A leucine exposed on the target's first helix lay at the heart of the binding site, in a nonpolar strip bordered by charged side chains. The target was a four helix bundle protein from a Calditrichota bacterium, and the binder a 69-residue miniprotein. All structures and binding outcomes described here were computed, and none was measured.

Target sequence: MRNYDLQERLICLSLSIIDLVKLIKKDFTGMHLSKQLIRSGTSITLNYGEAQNAESRSDFVHKLSIILKELRESFACIELLIRSNLLNNEAARRVQNEIDQMIAILYKSQQTALKNRKKS

Starting binder: DETFSEVLVEFVVKQFKKMLAQLRKRAESSGDEDTPERINRLRKRVRKRIKSWLARLGMPDYFDDEDDE

Predicted starting complex, target first:
């Protein structure tokens, strides 16, 4: 997958997360978790843009770790919303599946970068 | 409420405007490896997705200060 194709998937994922926020029940807890989810969900694409401008392989690996953290936080936030009956299960699970796929892809990219550092 | 929605919408638009700026910079400085045409198509698709999202929320179109289309 080319870098701009992956960036497009991450952008689309962020937009899907934003669409989920519209569906969250907006009591006090739902409003708080909505803000957290928007922050983590939009940070994914911005941090990927910074990773593409990384100054070294070590910097790239570090920036990928930040993105992976934000993906995992988004997943957990959605899970909490589902289990708290603040968010409908169907669309939310589809978004979580895309998050898992992006985690797998970015983890593999990170491992590849680590192997190339070892060879140099 | 309305204030809550407006603040979140503004944050989202700001984040995506920053990301569109990143894509524009890549297209201008790439040396044409992956052609500016593909990057510009992605920018247009993202812009359309955000405009559609704003329309569903009944919010104004915040993208008049971007490039011609």
């Amino acid at each position: 997958m080319r870098n701009y194709d992956l960036q497009e998937r991450l952008i689309c994922l962020s937009l899907s997360i934003i669409d989920l926020v519209k569906l969250i029940k907006k009591d006090f807890t739902g409003m708080h978790l909505s803000k957290q989810l928007i922050r983590s969900g939009t940070s994914i694409t911005l941090n990927y843009g910074e990773a593409q401008n990384a100054e070294s392989r070590s910097d790239f690996v570090h920036k990928l770790s930040i993105i992976l953290k934000e993906l995992r936080e988004s997943f957990a936030c959605i899970e909490l919303l589902i289990r708290s009956n603040l968010l409908n299960n169907e669309a939310a699970r589809r978004v979580q599946n895309e998050i898992d796929q992006m985690i797998a892809i970015l983890y593999k990219s990170q491992q590849t970068a680590l192997k190339n550092r070892k060879k140099s | 409420d309305e204030t809550f929605s407006e603040v979140l919408v503004e944050f989202v638009v700001k984040q995506f405007k920053k990301m569109l700026a990143q894509l524009r910079k890549r297209a201008e400085s790439s040396g044409d490896e992956d052609t500016p045409e593909r990057i510009n198509r992605l920018r247009k698709r993202v812009r359309k997705r955000i405009k559609s999202w704003l329309a569903r929320l009944g919010m104004p179109d915040y993208f008049d200060d971007e490039d011609d289309e």

That leucine, Leu15, initially met the binder's Phe16 from helix 1 and Arg49 and Ile50 from helix 2. Each round made replacements in the parent, the best design up to that point.

In round 1, the binder's Gln22 to Ser and Arg38 to Asp underperformed in silico and were discarded. On helix 1, serine exchanged glancing contact around target Leu46 and Glu50 for a hydrogen bond to target Asn53. On helix 2, aspartate lay against target Tyr4 as arginine had. Either shorter reach or reversed charge could have been responsible.

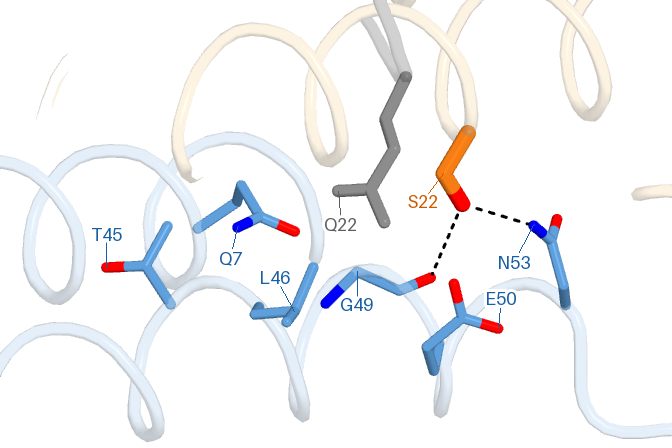
Gln22 to Ser near target Leu46, Glu50 and Asn53, with the old side chain gray, the new one orange and target residues blue. In every panel, a dashed line is a polar contact in that particular model; the description keeps to bonds found in a majority of the models.

Round 2 paired Val12 to Ile with Leu23 to Thr in binder helix 1, and the modelled interface deteriorated sharply. The valine had rested on target Ile18, and the leucine had grazed target Gln7 and Ile11. The variant could not be placed reliably, leaving no new contacts to interpret.

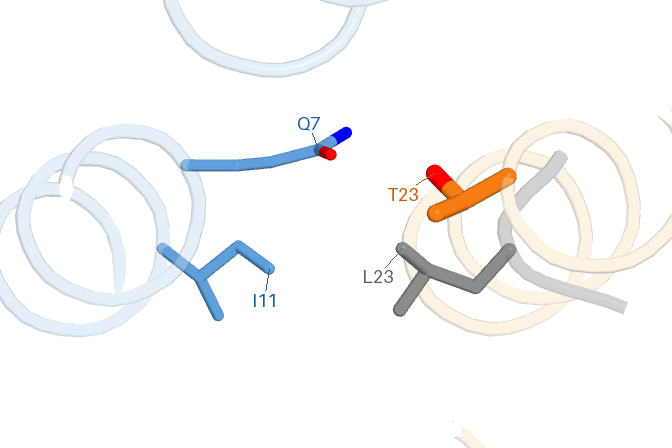
Leu23 to Thr, overlaid on the parent's pose beside target Gln7 and Ile11.

Arg45 to Tyr, in binder helix 2, was predicted to stabilize the complex greatly in round 3, and this variant became the parent. A salt bridge to target Glu8 gave way to packing against target Leu15, while helix 1 rearranged its contacts. Covering nonpolar surface may have been worth more than an exposed ion pair, although simply removing the arginine may also have helped.

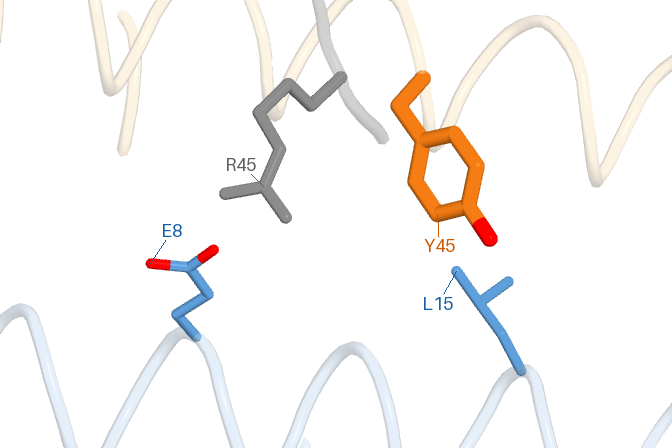
Arg45 to Tyr with target Glu8 and Leu15.

With the binder's Phe4 to Tyr and Arg56 to Asp in round 4, the modelled interface improved, and both were kept. Arginine on helix 2 had held a positive charge beside target Lys22, whereas aspartate formed a salt bridge with it. On helix 1, tyrosine largely gave up the phenylalanine's packing against target Val21, Ser34 and Ile38. Charge complementarity offered a plausible explanation, but the replacements were not tested apart.

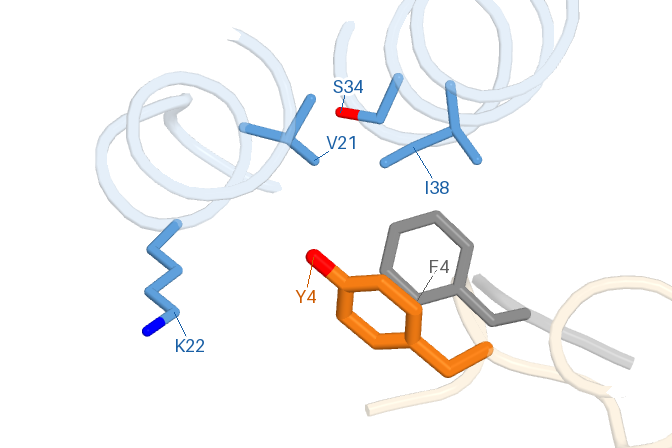
Phe4 to Tyr among target Val21, Lys22, Ser34 and Ile38.

Round 5, Ile39 to Tyr in binder helix 2, left predicted binding about level, and the parent stood. Neither side chain touched the target consistently, and contacts gained along helix 1 brought no evident benefit.

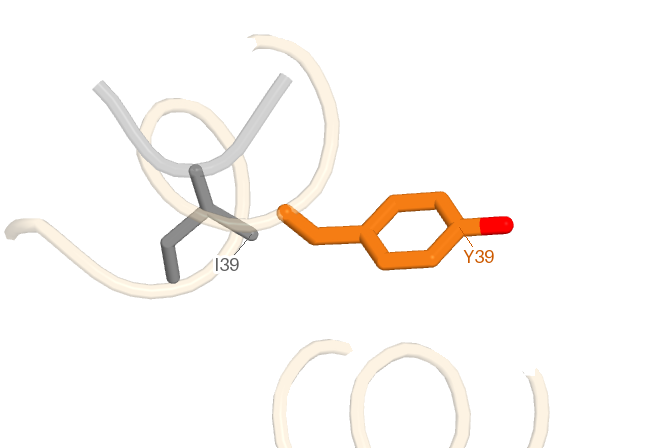
Ile39 to Tyr, with no target residue near enough to draw.

In round 6, Ile50 to Val in the same helix made little difference in silico and was not adopted. By then the isoleucine only brushed target Leu15 and Ile18, so the smaller valine, which had no lasting contact, probably forfeited little.

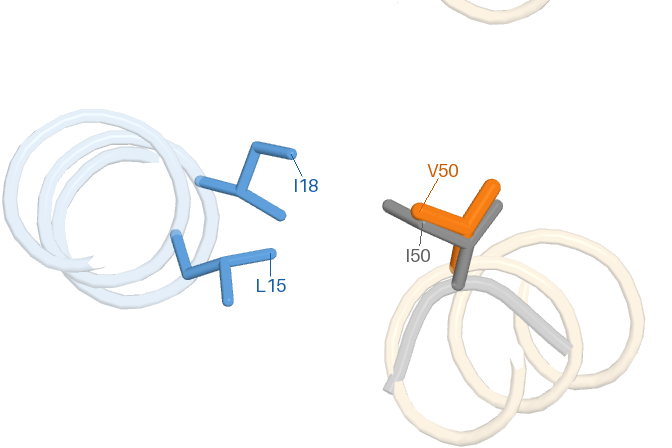
Ile50 to Val near target Leu15 and Ile18.

The binder's Phe16 to Leu and Thr35 to Ala, in round 7, were predicted to destabilize the complex severely. The phenylalanine had spanned target Leu15, Ile18 and Thr42, while leucine merely skimmed target Ile11 and Thr45. Alanine, in the loop, gained contact with target Tyr4. A broad aromatic ring may have been needed to fill the space between the target's helices, though the loop replacement could have contributed.

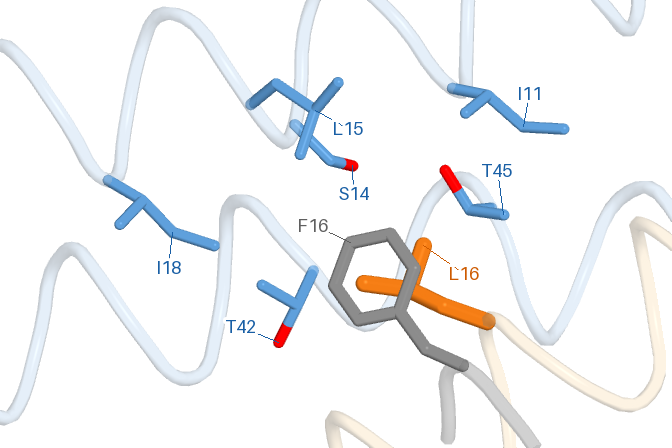
Phe16 to Leu amid target Ile11, Leu15, Ile18, Thr42 and Thr45.

Round 8 combined the binder's Met19 to Ile and Tyr45 to Val, and the modelled interface held about even, so the parent remained. Isoleucine preserved methionine's contacts with target Ile11 and Thr45 and added Leu46. Valine lost the tyrosine's hold on target Leu15. Either gains elsewhere compensated, or the ring mattered less than the absence of arginine at that position.

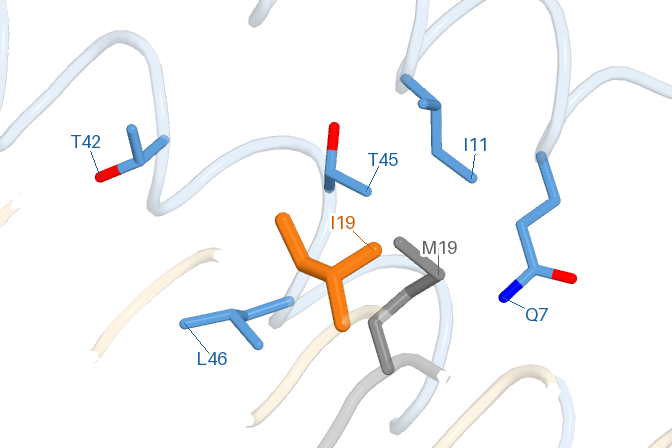
Met19 to Ile beside target Ile11, Thr45 and Leu46.

In round 9, a binder carrying Phe11 to Val and Leu42 to Lys outperformed the parent in silico and succeeded it. The pose shifted, and valine met target Ile38 where phenylalanine had met Arg39. Leucine had leaned on target Glu8, whereas lysine made a salt bridge to target Asp5, hydrogen-bonded to Gln7 and lay along Ile11. Its hydrocarbon stem and charged tip seemed suited to this boundary between nonpolar and acidic surface, although its share of the gain was not isolated.

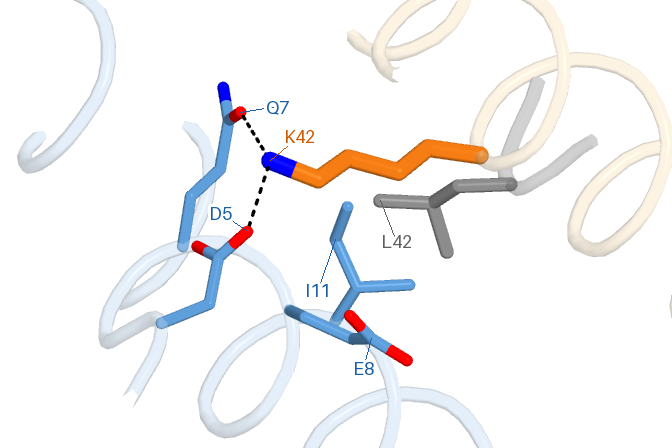
Leu42 to Lys with target Asp5, Gln7, Glu8 and Ile11.

Round 10 brought Ile39 to Tyr and Ile50 to Leu into binder helix 2, and the variant underperformed in silico. Position 39 stayed clear of the target, while leucine settled against target Leu15 where isoleucine had grazed Ile18. The tyrosine had been neutral in an earlier parent, casting suspicion on the leucine, but the contacts did not explain the loss.

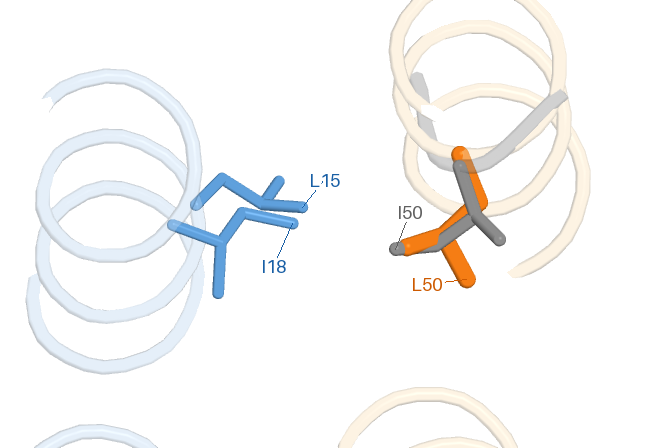
Ile50 to Leu near target Leu15 and Ile18.

After Gln15 to Arg and Arg26 to Met in binder helix 1, in round 11, the modelled interface deteriorated. The new arginine retained glutamine's hydrogen bond to target Thr42 and added one to the backbone of target Arg39. Methionine touched target Tyr4 but lacked the old hydrogen bond to target Gln7. The pose moved and the start of helix 1 lost contacts with target Lys26 and Met31, perhaps outweighing the local gains.

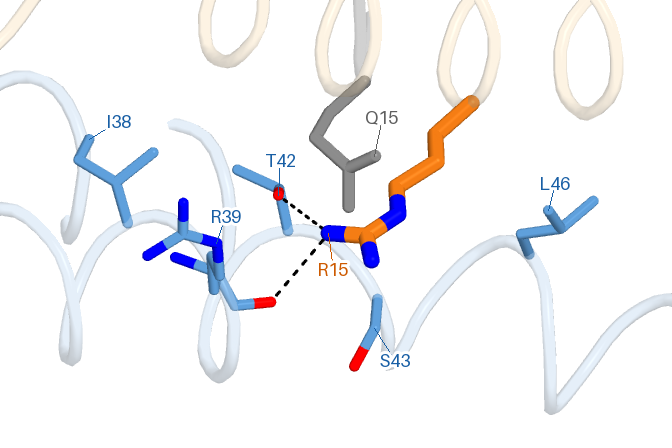
Gln15 to Arg among target Arg39, Thr42, Ser43 and Leu46.

Round 12 coupled the binder's Gln15 to Arg with Arg43 to Phe, a pair predicted to destabilize the complex greatly. No dependable pose emerged. Arg43, on helix 2, had made no persistent target contact, whereas the glutamine had bonded to target Thr42. Together with the previous round, this suggested that arginine fitted poorly at position 15, without isolating its effect.

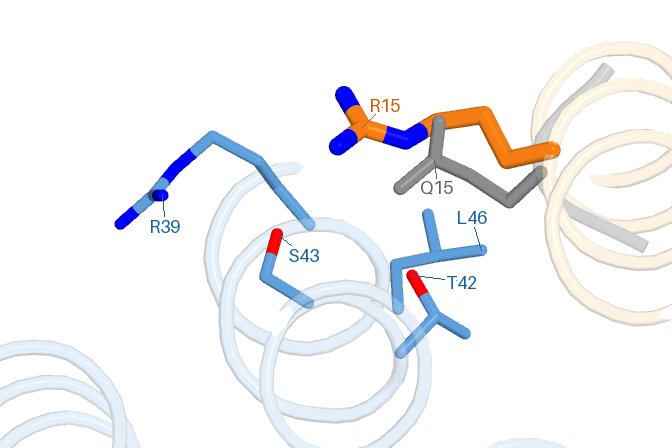
Gln15 to Arg, overlaid on the parent's pose near target Arg39, Thr42, Ser43 and Leu46.

The binder's Tyr4 to Val and Arg49 to Val underperformed in silico in round 13. The valines preserved packing, the first against target Lys26 and Met31 and the second against target Leu15. However, the tyrosine's hydrogen bond to target Ser34 and the arginine's salt bridge to target Asp19 disappeared, suggesting that one or both polar tips had been useful.

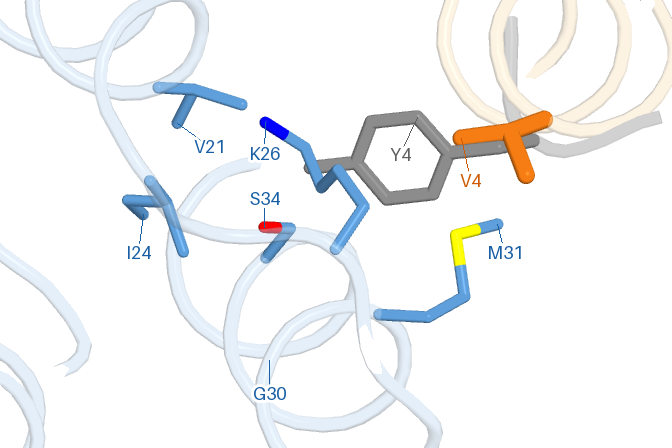
Binder Tyr4 to Val beside target Lys26, Met31 and Ser34.

In round 14, with the binder's Gln22 to Val and Asp56 to Pro, the modelled interface deteriorated markedly. Valine still touched target Leu46 but could not reproduce glutamine's hydrogen bonds to that residue's backbone and to target Glu50. Proline abolished the salt bridge with target Lys22 and, lacking a backbone amide hydrogen, may also have disturbed helix 2.

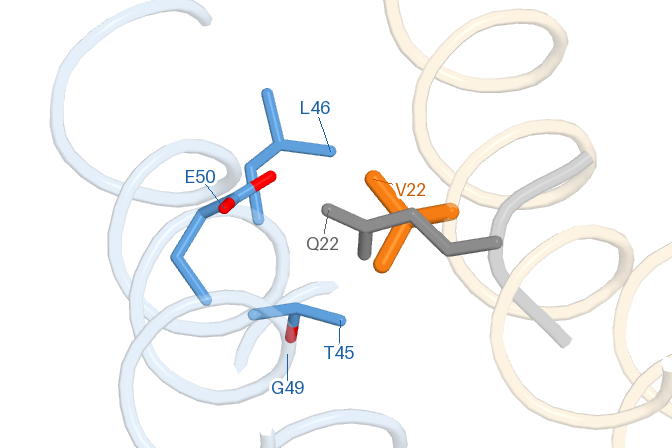
Gln22 to Val with target Thr45, Leu46, Gly49 and Glu50.

Round 15 tested the binder's Val12 to Ile and Lys42 to Arg, which underperformed in silico by a wide margin. Isoleucine met target Ile18 and Ile38, as valine had. Arginine formed its salt bridge with target Glu8 instead of Asp5, and binder Trp53 lost its hydrogen bond to the backbone of target Ile18. Added bulk at either site may have altered how the helices sat, and Val12 to Ile had also figured in the steep decline of round 2.

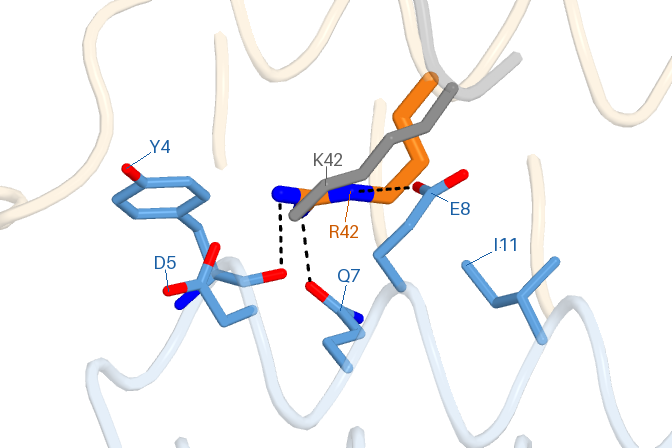
Lys42 to Arg among target Tyr4, Asp5, Gln7, Glu8 and Ile11.

Val7 to Glu and Met19 to Asp, both in binder helix 1, were predicted in round 16 to destabilize the complex severely. Glutamate abandoned the valine's contacts with target Met31 and Lys35. Aspartate hydrogen-bonded to target Thr45, on which methionine had rested, but that probably did not repay the cost of drawing a charge out of water.

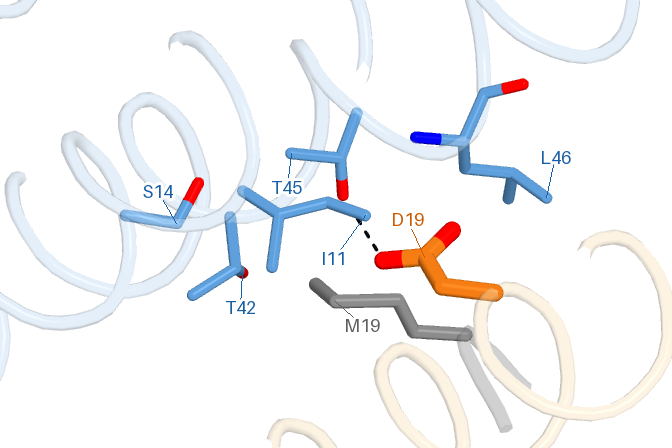
Met19 to Asp near target Ile11, Thr42, Thr45 and Leu46.

The best design overall came from round 9 and far outperformed the starting binder in silico. It carried Phe4 to Tyr, Phe11 to Val, Leu42 to Lys, Arg45 to Tyr and Arg56 to Asp.

Final binder: DETYSEVLVEVVVKQFKKMLAQLRKRAESSGDEDTPERINRKRKYVRKRIKSWLADLGMPDYFDDEDDE

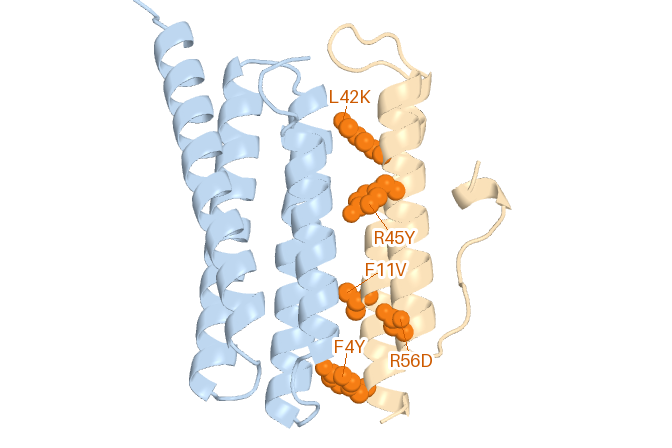
The final complex, with the target pale blue, the binder pale orange and side chains that differ from the start as orange spheres.

The predictions favored a nonpolar centre of closely fitted side chains. The binder's aromatic Phe16 covered target Leu15, Ile18 and Thr42, its Leu8, Val11 and Val12 gathered around target Ile38, and its Trp53 lay on target Ile18 and Lys22. Uncharged residues were preferred at binder positions 19 and 45, where methionine with tyrosine and isoleucine with valine did about equally well.

Around that centre, the favored design matched the target's polar groups. Binder Lys42 paired with target Asp5, binder Arg49 with target Asp19, and binder Asp56 with target Lys22. The binder's Tyr4, Gln15, Gln22 and Arg26 supplied hydrogen bonds to target Ser34, Thr42, Glu50 and Gln7, respectively. With the caution that most replacements came in pairs, the predictions argued against stripping those polar tips, shrinking binder position 16, enlarging positions 12, 15 or 42, putting proline at 56, and placing acids at the nonpolar positions 7 and 19.